How do you hold on to a protein surface where oily side chains lie among polar and charged ones? That is the problem posed by this mostly helical site on a tetratricopeptide repeat protein from Bacillus licheniformis. Its phenylalanines and tyrosines offer plenty of nonpolar surface, but the neighboring glutamines and glutamate need water or another polar partner.

The target sequence: MYHILRAFKIYNNHELYTVRKIQCLFVIAGNYDDLMRHDKALPHLENALELAIEIDNKRLISSAYFNIANCHECMGDIDAAVEYAEKAVEINLKEEYNNLPQSLYYSTQLLFKQKNYERAIEIFLIG

The starting design, a 65-residue minibinder: MMSERDKRLKKILIKLMKRRAKFNEKRFNELLDKIESDDGLSDDEIQELYFIANFLIFVRKLESQ

Every structure and binding effect described here is computed, not measured. Each mutant is built on, and compared with, the best design so far, called the template. Residues mentioned with numbers up to 65 are the binder's, and those numbered 98 or higher are the target's.

Any binding penalty from D6→P/L16→F/F55→V? In the binder's first helix, D6 rests against the target's Y117 and L16 against F124. F55, in the second helix, meets Y105 and F124.

Prediction: Yes, a penalty, so the template stays. F16 extends its reach to I121 and L125, but V55 loses F124, P6 only grazes Y117, and several nearby contacts rearrange. Proline may disturb the helix and valine may leave a gap, though these effects cannot be separated.

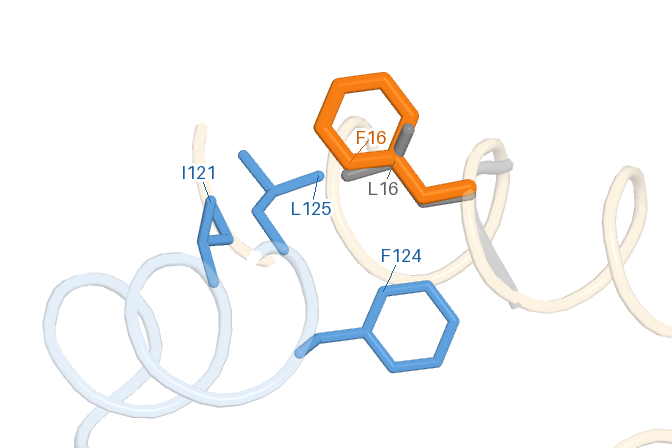
L16→F, with the old side chain in gray, the new one in orange, and the target's I121, F124 and L125 in blue. Throughout, dashed lines are the polar contacts of just the one model drawn; a bond that most other predictions lack is treated as absent in the text.

Would M17→R be a step backward for this binder? M17, in the first helix, lies against the rings of F112 and F124.

Prediction: Yes, modelled binding worsens sharply. The mutant has no reliable placement on the target, probably because burying a charge in this nonpolar spot is costly.

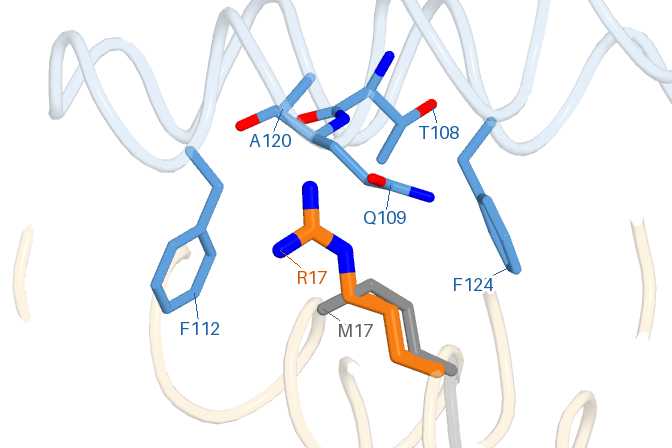
M17→R laid onto the earlier design's pose, among target residues T108, Q109, F112, A120 and F124.

How does N54→S change affinity for the target? N54, in the second helix, just brushes Q109.

Prediction: It probably leaves affinity unchanged, and N54 is kept. Serine is similarly distant from Q109, suggesting that neither side chain contributes much.

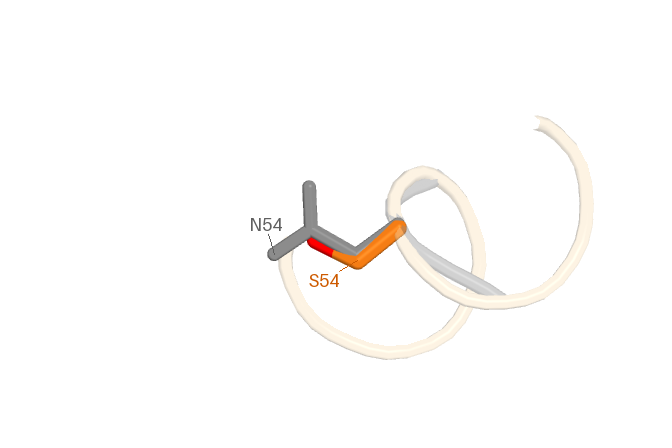
N54→S, with no target residue close enough to be drawn.

Any binding penalty from Q47→H? This second-helix glutamine makes only glancing contact with Q102.

Prediction: None to speak of, and no bonus either, so Q47 stays. Histidine also skims Q102, and one polar group seems as good as the other here.

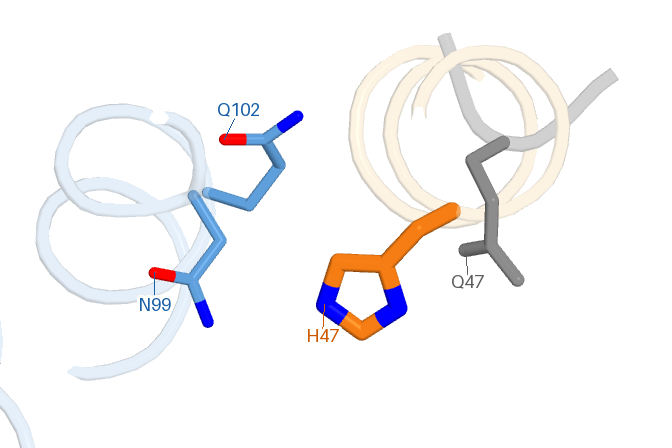
Q47→H beside the target's N99 and Q102.

Would L13→R be a step backward? L13 projects from the first helix into a patch formed by F112, A120 and I121.

Prediction: Yes, a long step backward, with no convincing bound arrangement. Arginine would presumably have to shed its water to enter a patch that offers its charge little in return.

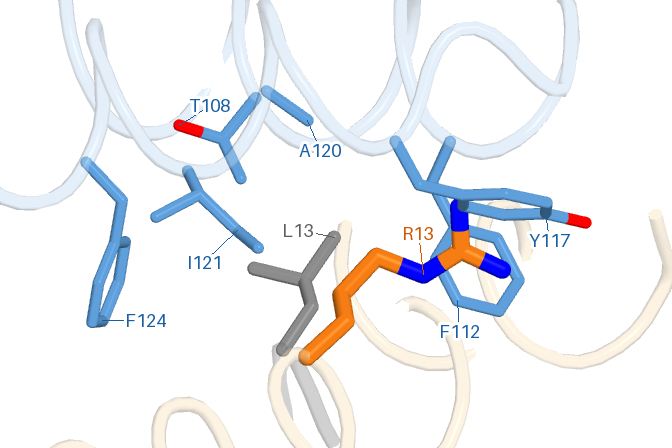
L13→R laid onto the earlier design's pose, near target residues including F112, A120, I121 and F124.

How does R20→L/F51→N/F55→V change affinity? R20, in the first helix, hydrogen-bonds to Y105 and, like F55, leans on Y105 and F124. F51, in the second, covers P101, Q102 and Y105.

Prediction: It probably lowers affinity a great deal. No trustworthy complex emerges. All three changes alter the surroundings of Y105, and losing two aromatic rings there may remove too much nonpolar cover.

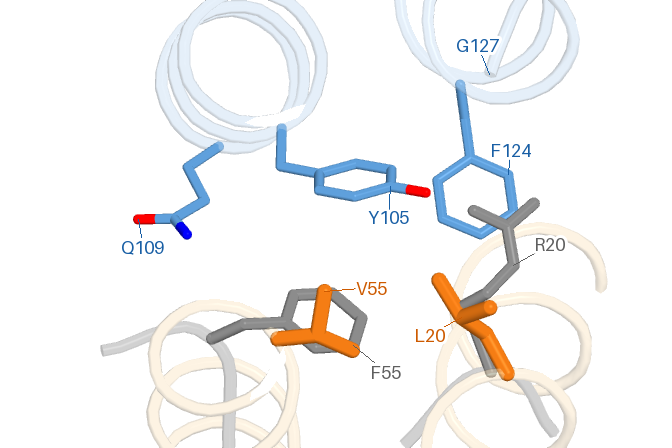
R20→L and F55→V with the target's Y105, Q109, F124 and G127.

Any binding penalty from K10→G? K10, in the first helix, lies along F112 and Y117.

Prediction: Yes, weaker binding is expected. Glycine hardly reaches either ring. Although M2 picks up K115, D6 loses Y117, I12 loses I121 and L13 loses A120. Lysine's carbon chain likely supplies useful packing, and glycine may also loosen the helix.

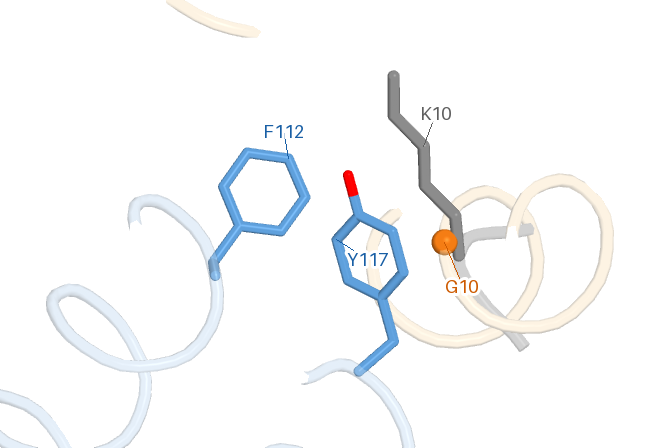
K10→G next to the target's F112 and Y117.

Would R20→K set the binder back? The arginine contacts Y105 and F124, with a hydrogen bond to the tyrosine.

Prediction: No, it is more like standing still, and R20 remains. Lysine keeps both packing contacts without the hydrogen bond, which suggests that the bond is dispensable.

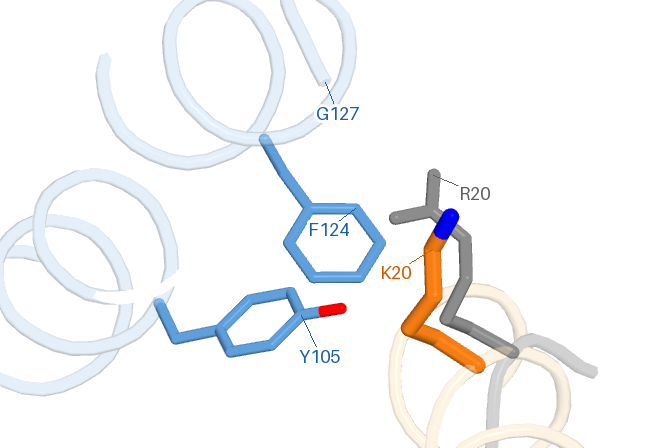
R20→K with the target's Y105, F124 and G127.

What does M2→Y/K10→F/R20→L do to affinity? M2, in the opening loop, touches Y117, while K10 meets F112 and Y117, and R20 meets Y105 and F124.

Prediction: It probably lowers affinity steeply. The binder's position becomes too uncertain for contacts to explain why. R20→L has now appeared in two poor mutants, but with other changes each time, so it is only a suspect.

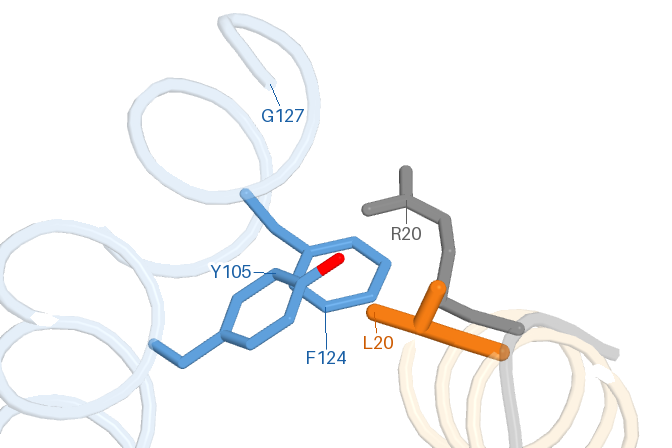
R20→L laid onto the earlier design's pose, beside the target's Y105, F124 and G127.

Any binding penalty from K10→Y? This puts an aromatic ring where lysine runs alongside F112 and Y117.

Prediction: Yes, computed binding weakens. Y10 still contacts both rings, but the binder's M17 loses F112. A bulky, less flexible side chain may disturb packing that slender lysine permits.

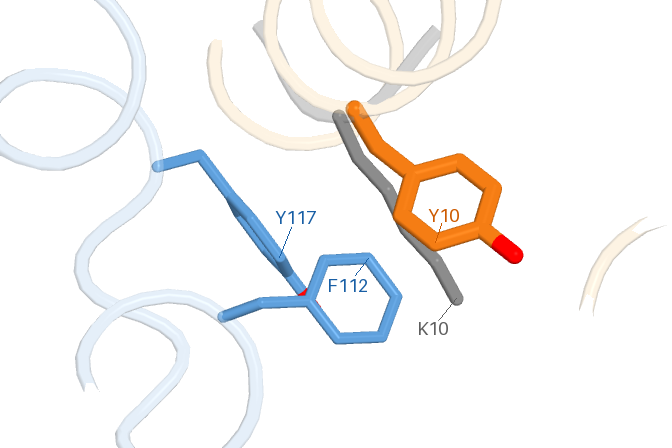
K10→Y against the target's F112 and Y117.

Would K10→F/I12→Y/L13→I be a step backward? All three sit in the first helix, where K10 touches F112 and Y117, I12 touches I121, and L13 touches F112, A120 and I121.

Prediction: Yes, binding is expected to be much worse, and no dependable binding geometry is found. The new side chains are all largely nonpolar, so shape is a plausible problem, though no single change can be blamed.

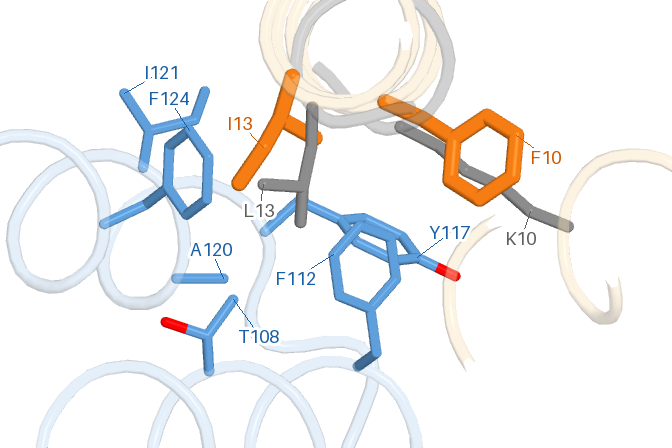
L13→I and K10→F among target residues including F112, Y117, A120 and I121.

How does F51→W change affinity? The template is still the starting design, with F51 lying over P101, Q102 and Y105.

Prediction: It probably raises affinity, and this mutant becomes the template. Tryptophan touches the same residues, so the contacts alone do not explain the gain. It may simply fit their surface more closely.

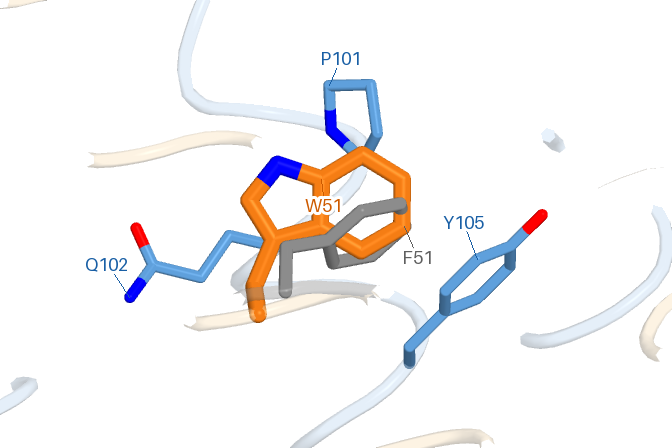
F51→W over the target's P101, Q102 and Y105.

Any binding penalty from N24→F/W51→M/L62→I? N24, in the first helix, scarcely reaches Y105. In the second, W51 covers P101, Q102 and Y105, and L62 meets F112.

Prediction: None; it's a predicted bonus, and all three changes enter the template. F24 now sits against Y105, M51 and I62 keep their predecessors' partners, and L13 gains F124. The new ring beside Y105 is an appealing explanation, but its share of the gain is unknown.

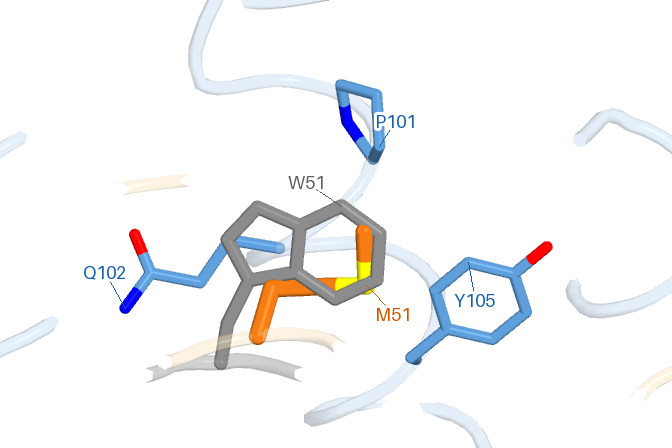
W51→M with the target's P101, Q102 and Y105.

Would M17→F/R20→K/N54→S be a step backward from this new template? M17 contacts F112 and F124, R20 touches F124 and hydrogen-bonds to Y105, and N54 is at the fringe of Q109.

Prediction: No, modelled binding holds roughly steady, and the changes are not kept. F17 adds T108, while K20 trades the hydrogen bond for packing against Y105. D6 and L13 gain Y117, but I12 loses I121 and L13 loses F124, so gains and losses may cancel.

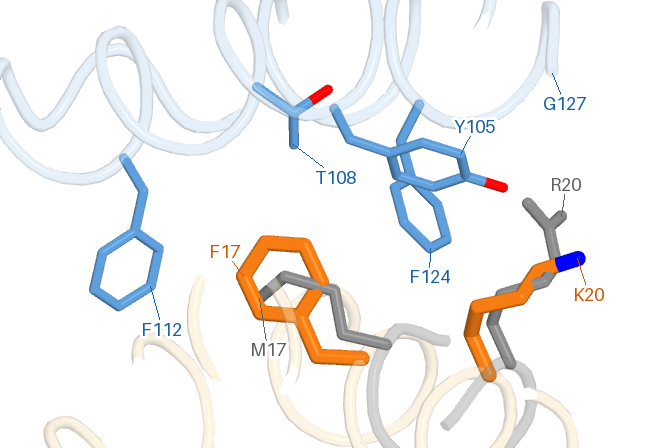
M17→F and R20→K near the target's Y105, T108, F112, F124 and G127.

How does I14→K change affinity? I14, in the first helix, rests on F112.

Prediction: It probably leaves affinity about the same, so I14 stays. Lysine makes little contact with F112, while D6 gains Y117. Position 14 may be peripheral enough for a charge to remain in water.

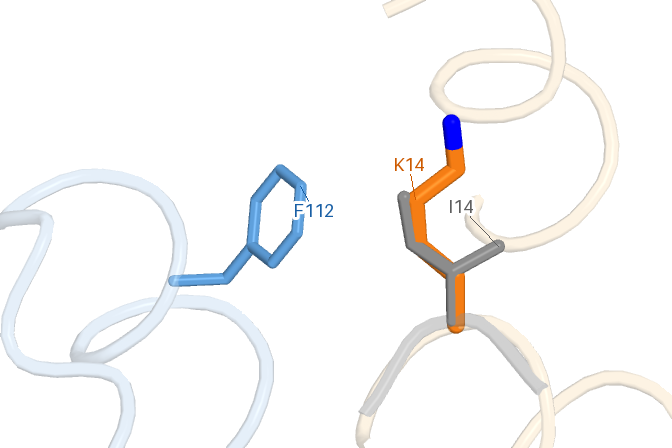
I14→K beside the target's F112.

Any binding penalty from L13→F/L16→Y/F58→V? L13 nestles against F112, I121 and F124, and L16 against F124. F58, in the second helix, covers Q109 and F112.

Prediction: Yes, a heavy penalty, despite several new contacts. F13 adds T108 and A120, Y16 adds I121 and L125, and R20 hydrogen-bonds to the backbone of F124. However, V58 exchanges F112 for Y105, M17 loses F112, F24 loses Y105, and D44 loses a hydrogen bond to N98. The larger rings and smaller valine may together shift the binder out of its better fit.

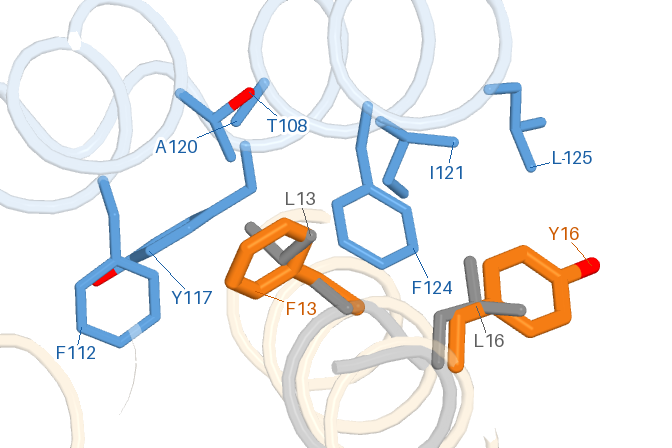
L13→F and L16→Y among target residues including T108, F112, A120, I121, F124 and L125.

The best design overall carries N24→F/F51→M/L62→I relative to the start. It is predicted to bind far better than the starting design, and its interface is modelled with confidence.

Its sequence: MMSERDKRLKKILIKLMKRRAKFFEKRFNELLDKIESDDGLSDDEIQELYMIANFLIFVRKIESQ

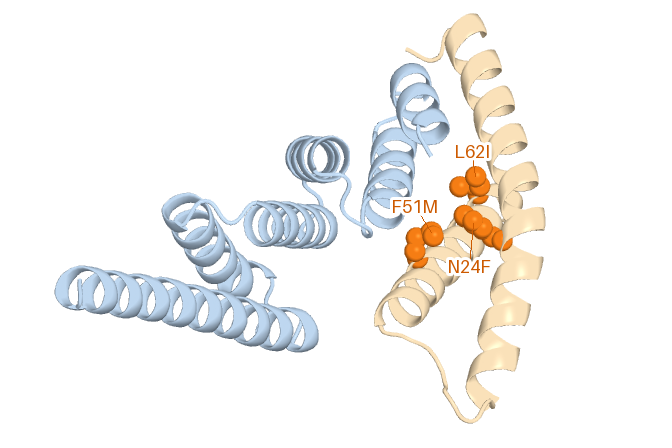
The whole final complex, with the target in pale blue, the binder in pale orange, and side chains that differ from the start as orange spheres.

So what does this target want? The predictions favor a closely fitted nonpolar face over its F112, I121 and F124, with the binder's L13 and M17 at the center. Leucine is the best residue seen at 13, while 17 appears to accept phenylalanine too. L9, I12, L16, F55, F58 and I62 surround them. Position 10 does best with long, flexible lysine, lying along F112 and Y117.

Around the target's Y105, the favored combination is phenylalanine at 24, a substantial nonpolar residue at 51 (tryptophan, or methionine alongside F24 and I62), and arginine or lysine at 20. Polar contacts complete the final model: R5 forms a salt bridge with E118, and D44 and Q47 hydrogen-bond to N98 and Q102, respectively. Positions 14, 47 and 54 tolerate the changes tried.

The predictions argue against arginine at 13 or 17, and against glycine or tyrosine at 10. More tentatively, since these changes come only in combinations, they discourage leucine at 20, small residues at 51, 55 or 58, and crowding positions 10 to 16 with extra rings.